# Mutating a nanobody against a Nocardia DUF1330 protein

Target, a DUF1330 domain-containing protein from Nocardia: MSAYVIAHLRDAAPHPDIAEYIERLPGTFAEFGGRYLVHMKEHEVKEGSWPGNVVMIGFPGIEEARAWWDSPAYREIAPLRSRHIEGDIIMVEGVPADYAPTAAVRAIRESVAGL

Starting nanobody, numbered sequentially along its chain, as is the target: QVQLVESGGGLVQAGGSLRLSCAVSGRTINSLKVGWFRQAPGKEREFVAGIRWSDGKTYVADSAKGRFTISRDNAKNSVYLQMDSLKPEDTALYYCAAKYSIFFNTNVYEEEFKYWGQGTQVTVSS

Predicted starting complex, target first:
Amino acid sequence: MSAYVIAHLRDAAPHPDIAEYIERLPGTFAEFGGRYLVHMKEHEVKEGSWPGNVVMIGFPGIEEARAWWDSPAYREIAPLRSRHIEGDIIMVEGVPADYAPTAAVRAIRESVAGL
Amino acid sequence: QVQLVESGGGLVQAGGSLRLSCAVSGRTINSLKVGWFRQAPGKEREFVAGIRWSDGKTYVADSAKGRFTISRDNAKNSVYLQMDSLKPEDTALYYCAAKYSIFFNTNVYEEEFKYWGQGTQVTVSS
Repeated sequence: MSAYVIAHLRDAAPHPDIAEYIERLPGTFAEFGGRYLVHMKEHEVKEGSWPGNVVMIGFPGIEEARAWWDSPAYREIAPLRSRHIEGDIIMVEGVPADYAPTAAVRAIRESVAGL
Repeated sequence: QVQLVESGGGLVQAGGSLRLSCAVSGRTINSLKVGWFRQAPGKEREFVAGIRWSDGKTYVADSAKGRFTISRDNAKNSVYLQMDSLKPEDTALYYCAAKYSIFFNTNVYEEEFKYWGQGTQVTVSS
């Protein structure tokens, strides 16, 4: 199953480190099969709020995403982002193409019934 | 380090026009989104209009659409709010404010604006 790294990055003052990070970042994840899915495209807020921007990087699997995150190449550049940009970064495994949420629906309905 | 100075407020009759100016100084002006907020007595401060300096894209609140126009002058490092067809409910303290916007988004949340001017009063009489 594919995996995703998702970053919710707040707006920040310009800094040369940010440009260097963005320039070097693809070279760090490419050897792990990583690819950009979303990079700071203008998003539409449909409900609630989303202060800042979104980045998504896809990987062939969660093991590749973990290996990239822990790699010397990525760890070397990570401070170029983290020193300047507030944000939250998560890593999550995808579902198979035929996924149906039947177990999740059942779990919720069982919890409601126990009320 | 960004500084913002408003001018152009005053008293105007309903149906009239007024042009507010915001002189912007400091570093990284091209990386800013500059906007106008207003606060009427007893009300919360609200977004009016904004402009992204880098490409001139504008954002106008529904209450101002069709009546207010925002623009920038790169040579003078200034942002203008042209207010036409003014109504008594436009009476407020108008603030120029700025946030960083080095990446494209449409956000105009007040808490994201880090730099604020002192405000300029607009009073619309009937």

The site lay mostly on target loops, around D11–P14, M40–E42 and S49–G52, with N53 on a strand and I22 on a helix. The nanobody met it chiefly through CDR3, while CDR1 touched target P14. All structures and effects here were computed by structure prediction, not measured, and real binding may differ.

## CDR3 and the acidic residues D11 and E42

Trial 1 introduced T28A/T106S, and computed binding went up. In CDR1, A28 touched target P14 as the threonine had. In CDR3, S106 hydrogen-bonded to target E42, where T106 had only leaned against it, and binder R52 gained a salt bridge to the same glutamate. Better polar pairing with E42 may explain the gain, though neither mutation was isolated. This became the current lead.

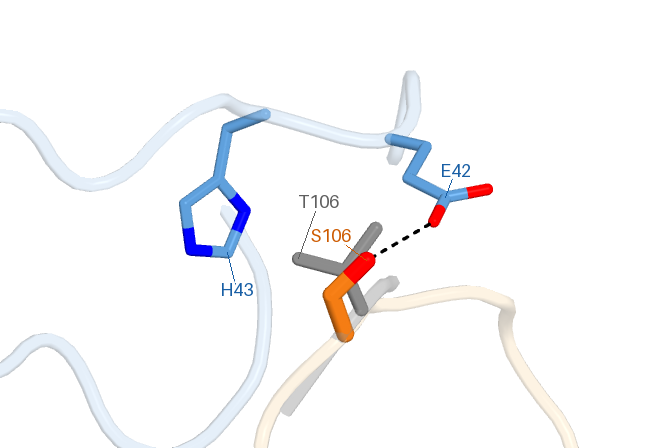
T106S beside target E42 and H43, with the old side chain gray, the new one orange and target residues blue. Dashes in these pictures mark polar contacts in a single prediction; the description keeps to bonds found in a majority of the models.

With Y59T/V108F in trial 2, predicted affinity stayed about level. Neither position 59 in CDR2 nor 108 in CDR3 held a steady target contact before or after. Binder S101 gained a hydrogen bond to target D11, while some nonpolar contacts slipped elsewhere. The pair was not kept.

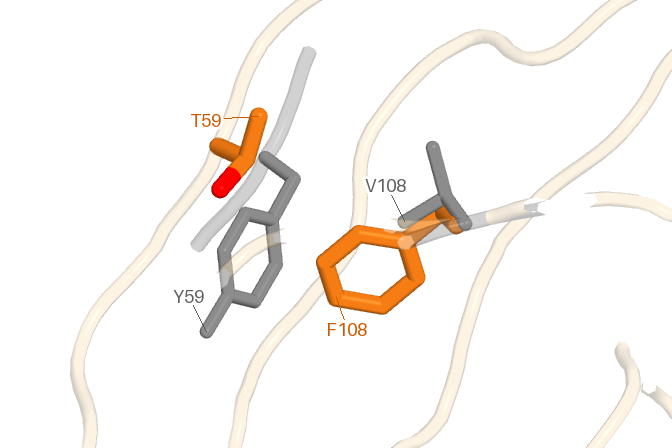
Y59T and V108F, with no target residue close enough to draw.

Trial 3 tested F104G/N105G, and computed binding fell sharply. Binder F104 had only grazed the target, but N105 had hydrogen-bonded to target D11, N53 and the G52 backbone. Those bonds vanished, as did those from binder N107 to the target backbone. Adjacent glycines probably also loosened the loop.

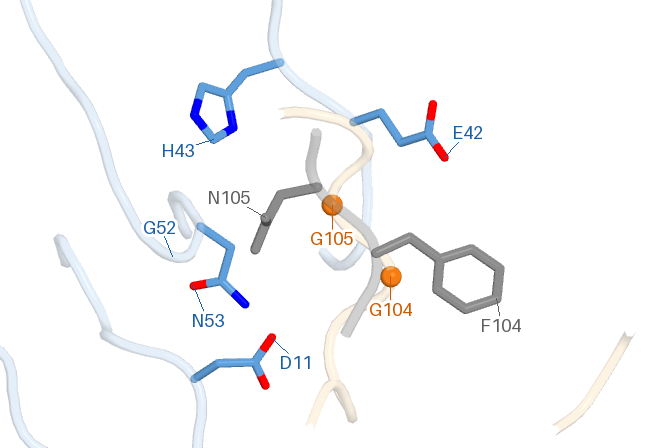
F104G and N105G near target D11, E42, G52 and N53.

Y59T/K99L/S106R, in trial 4, greatly decreased predicted affinity. In the current lead, binder K99 formed a salt bridge with target D11 and S106 bonded to target E42. The variant could not be placed reliably, so no new contacts explained the drop.

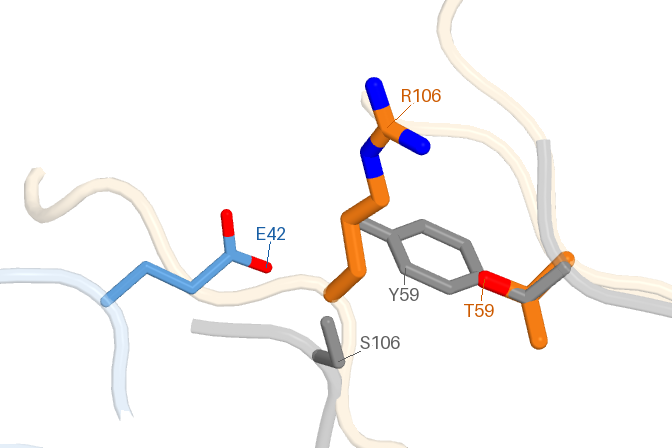
S106R and Y59T, with target E42.

Trial 5 combined K99L/S106R/V108F, and predicted affinity increased. L99 rested against target D11, and binder K33 took over the salt bridge, with S101 adding a hydrogen bond. R106 lay along target E42, and binder E112 no longer sat close to the like-charged D11. This rearrangement plausibly suited the aspartate better. F108 made no steady contact, so the contacts did not explain the contrast with trial 4. All three mutations entered the current lead.

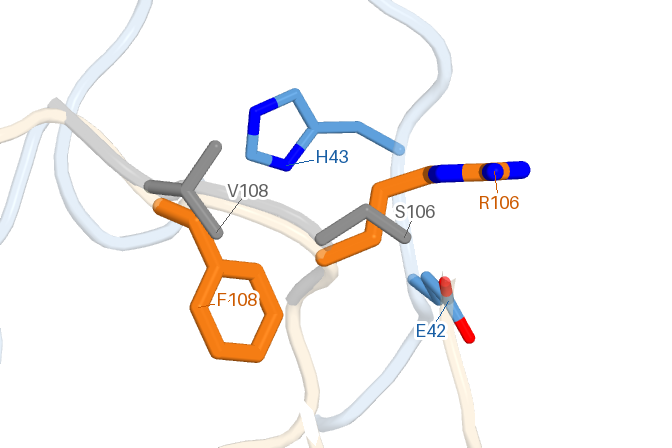
S106R and V108F, with target E42 and H43.

## CDR3 along the P14 and W50 loops

Computed binding dropped steeply with I102L/N107I in trial 6. L102 still touched target A13, P14 and I18 but lost the backbone hydrogen bond to A12. Binder N107 had lain against target P51 and bonded to the G52 backbone. Isoleucine, whose side chain cannot hydrogen-bond, sat by target H43 instead.

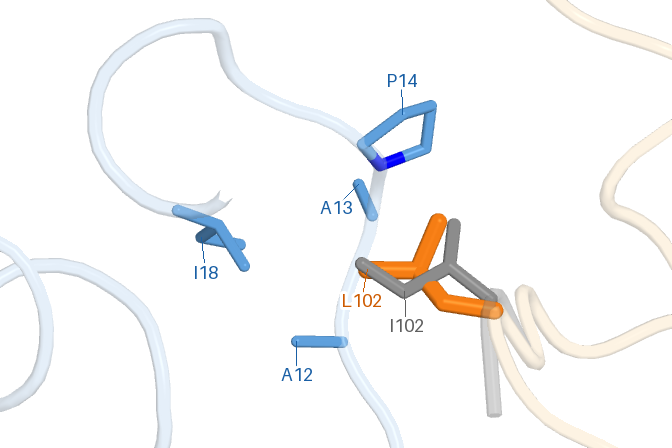
I102L against target A12, A13, P14 and I18.

In trial 7, F103Y/N107L caused a large decrease in predicted affinity. Binder F103 had nestled among target I22, M40, N53 and I85. The tyrosine left I22 and I85 and bonded to the target's R10 backbone, perhaps because its hydroxyl needed a polar partner. L107 gave up the G52 bond and moved to target H43 and V45.

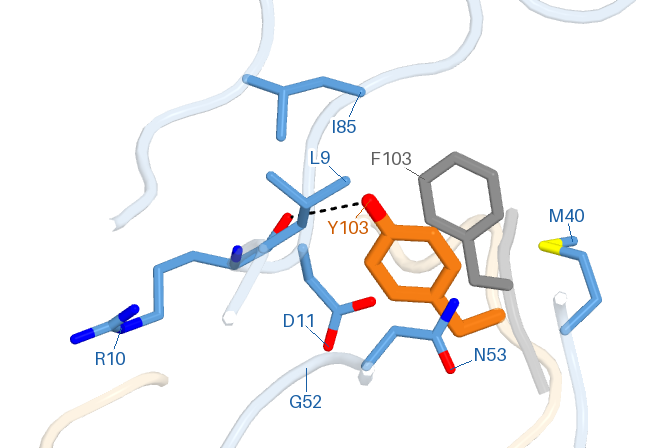
F103Y among target L9, R10, D11, M40, N53 and I85.

Trial 8 made Y100D/R106S/E112Y, and computed binding went far down. Binder Y100 had covered target A13 and P14, whereas the short, charged aspartate reached only A13. S106 merely brushed target E42, and the salt bridge from binder K33 to target D11 disappeared. A new hydrogen bond from Y112 to target S49 evidently did not compensate.

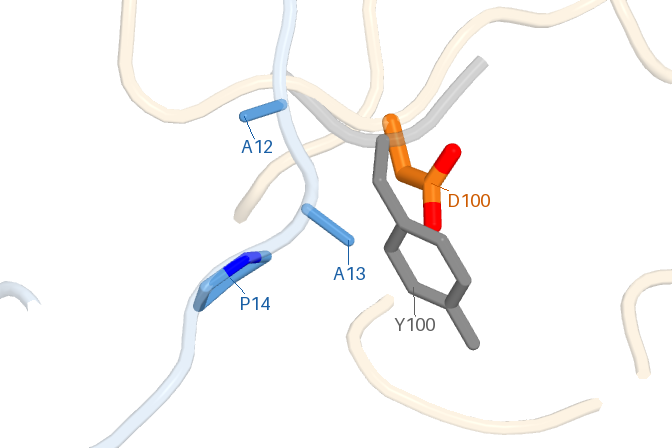
Y100D beside target A12, A13 and P14.

Predicted affinity decreased greatly with Y100L/N107D in trial 9. Leucine also missed target P14, suggesting that the proline wanted a broad aromatic face rather than just a nonpolar neighbor. D107 traded target P51 and G52 for V45, and binder K33 and N105 both lost their hold on target D11.

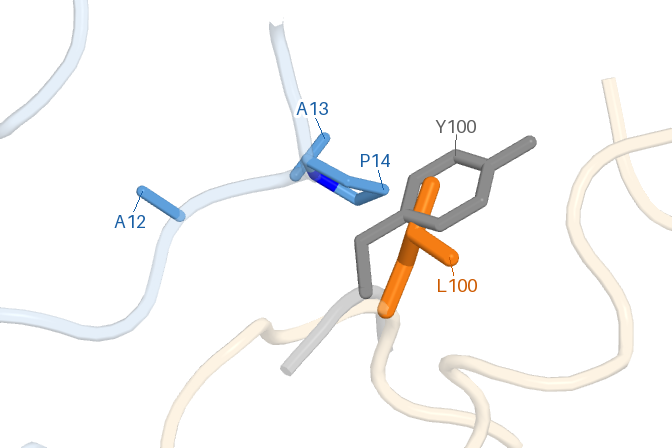
Y100L beside target A12, A13 and P14.

Trial 10, L99K/R106T/E112Q, sent computed binding sharply down. K99 regained its salt bridge to target D11, T106 touched target E42, and Q112 bonded to the target's P51 backbone. Binder I102 lost contact with target A13, but the contacts hardly accounted for so large a fall.

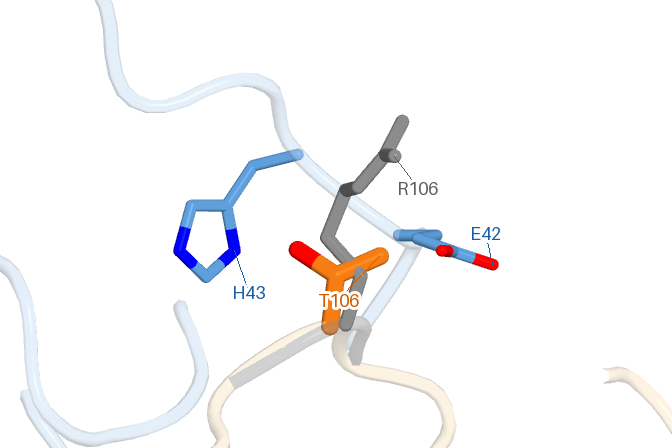
R106T near target E42 and H43.

For I102T/N107H/Y109F in trial 11, predicted affinity was much lower. No reliable binding geometry emerged. The mutations shrank the nonpolar side chain facing target P14 and I18, replaced the amide beside G52, and removed the hydroxyl from binder Y109, which had bonded to the target's W50 backbone. Any of these could have mattered.

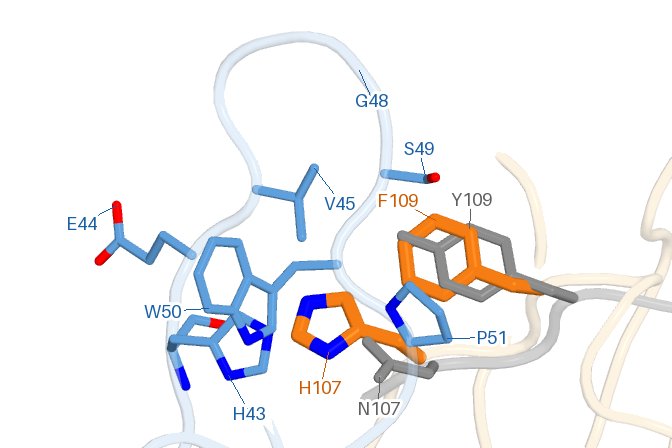
Y109F and N107H near target H43, V45, S49, W50 and P51.

A28T/N105G/N107V followed in trial 12, and computed binding went down heavily. The complex was too uncertain to read. Binder A28 had only skimmed target P14, so the likelier cause was losing both asparagines, which had bonded to target D11, G52 and N53.

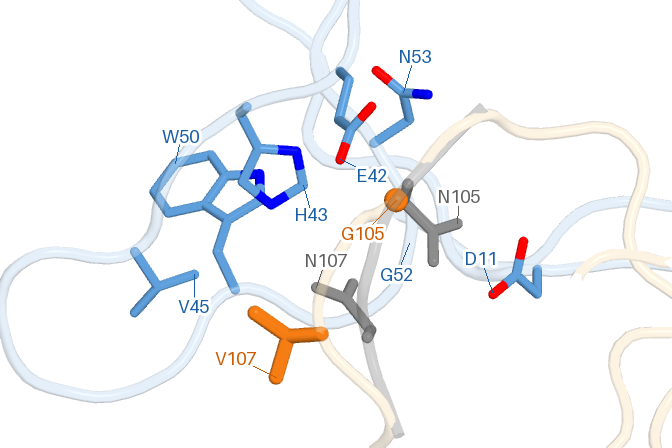
N105G and N107V near target D11, H43, G52 and N53.

Trial 13 paired Y59F/F103K, and predicted affinity decreased steeply. The variant found no dependable placement. Binder Y59 had by now been bonding to target E42, which phenylalanine could not do. Lysine at 103 would have brought a charge to the largely nonpolar patch of target I22, M40 and I85, probably a poor match.

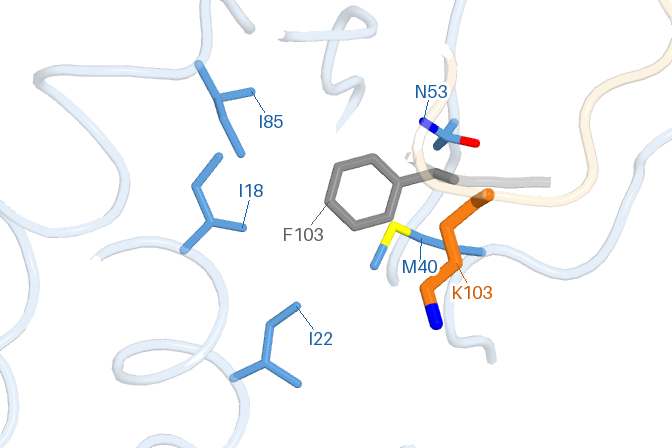
F103K among target I18, I22, M40, N53 and I85.

With Y100V/I102R in trial 14, computed binding plunged. The binding mode was again unresolved. Valine presumably offered target P14 too little surface, while arginine put a long, charged side chain where isoleucine had fitted against target A13, P14 and I18.

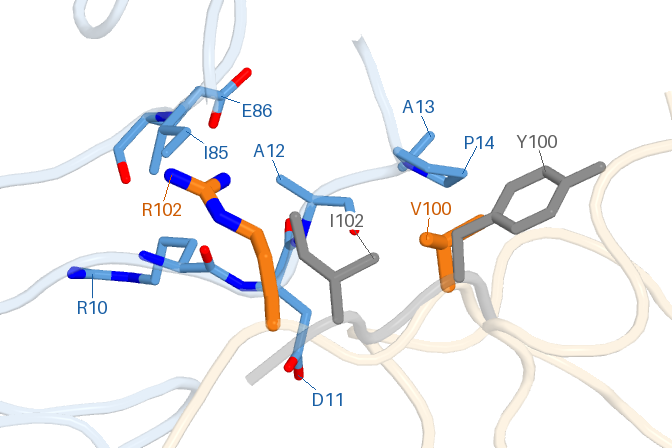
I102R and Y100V laid onto the earlier design's pose, near target D11, A12, A13, P14 and I85.

## The rim of the interface

Trial 15 tried S31L/R106F, and predicted affinity decreased. L31 in CDR1 kept contact with target P14, and F106 lay against target E42, though without a charge to complement it. Binder I102 lost its backbone bond to target A12 and its contact with A13, hinting that the added bulk had nudged CDR3.

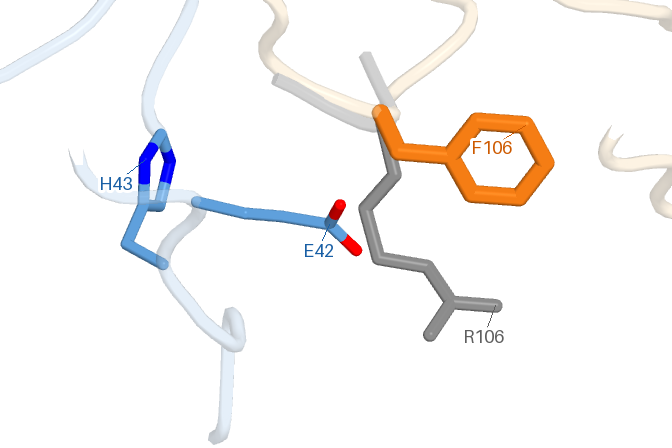
R106F beside target E42 and H43.

Computed binding went up with Y59T/E112T in trial 16. T59 gave up the hydrogen bond to target E42, and T112 only grazed target P51, which the glutamate had rested against. These thinner contacts did not explain the gain. Removing a negative charge near an acidic site might have helped, although the uncharged Y112 and Q112 had appeared in variants that fared poorly. Both mutations joined the current lead.

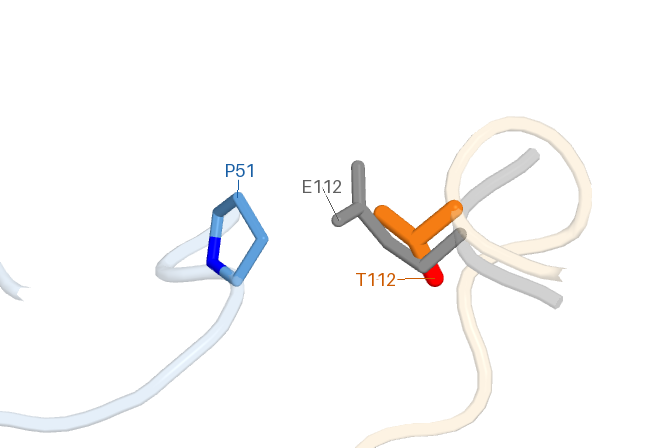
E112T next to target P51.

## The polar cluster at D11

In trial 17, S31G/N105D greatly decreased predicted affinity. G31 lost touch with target P14. D105 put a negative charge near target D11 and lost the asparagine's hydrogen bonds to D11, G52 and N53. Aspartate has nearly the same shape but cannot donate hydrogen bonds, so repulsion and a missing donor probably both contributed.

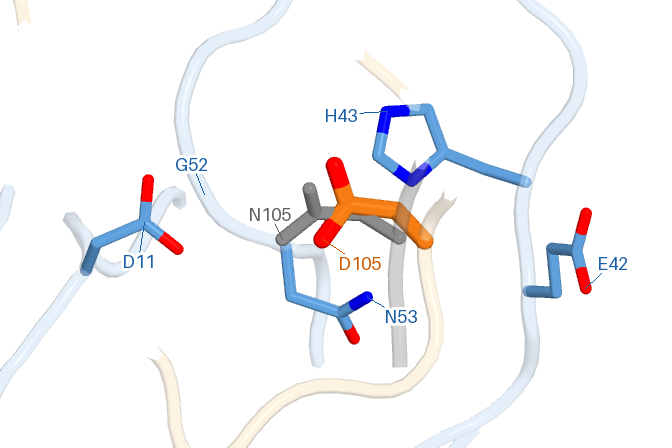
N105D near target D11, H43, G52 and N53.

Trial 18 brought S101K/N105K, and computed binding went far down. No trustworthy complex was obtained. Both original binder residues had hydrogen-bonded to target D11. Lysines offered the complementary charge but were probably too long for places held by short polar side chains.

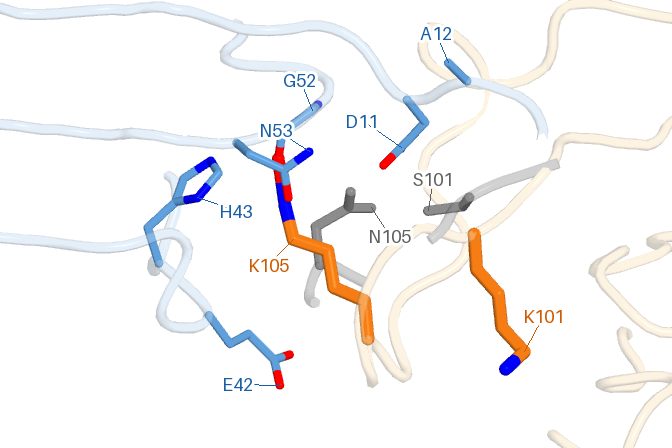
S101K and N105K around target D11, A12, G52 and N53.

## What the target wants

The best design overall came from trial 16 and carried T28A/Y59T/K99L/T106R/V108F/E112T. Its predicted affinity was far above that of the start, with moderate confidence in the modelled interface.

Final sequence: QVQLVESGGGLVQAGGSLRLSCAVSGRAINSLKVGWFRQAPGKEREFVAGIRWSDGKTTVADSAKGRFTISRDNAKNSVYLQMDSLKPEDTALYYCAALYSIFFNRNFYEETFKYWGQGTQVTVSS

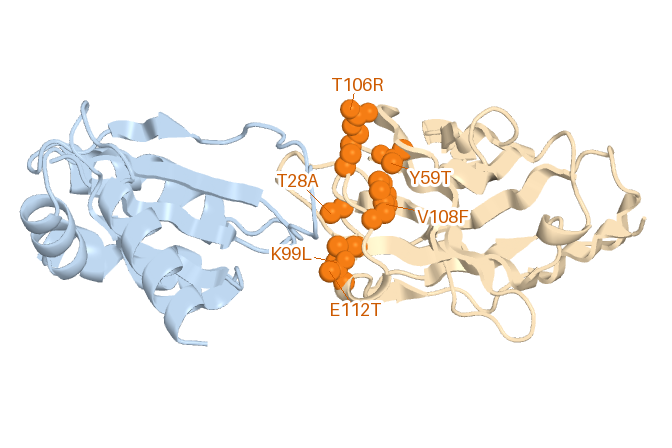
The whole final complex, with the target pale blue, the binder pale orange and side chains that differ from the start as orange spheres.

The predictions favored a CDR3 that combined nonpolar packing with short hydrogen-bonding side chains. The binder did best with aromatic Y100 over target A13 and P14, branched I102 against P14 and I18, and the plain ring of F103 against M40 and I85. S101 and N105 supplied compact partners for target D11, while N105, N107 and Y109 bonded to the target backbone at G52 and W50. Positive charges further out complemented the target's acids, with binder K33 pairing with D11 and binder R52 and R106 with E42.

Binder positions 28, 59, 99, 106, 108 and 112 accepted change in some combinations. Because mutations always came in groups, the case for each single residue remained an inference. Overall, the predictions argued against placing an acid beside target D11, putting charges at binder positions 100 to 103, losing the ring at 100, or replacing either asparagine at 105 and 107.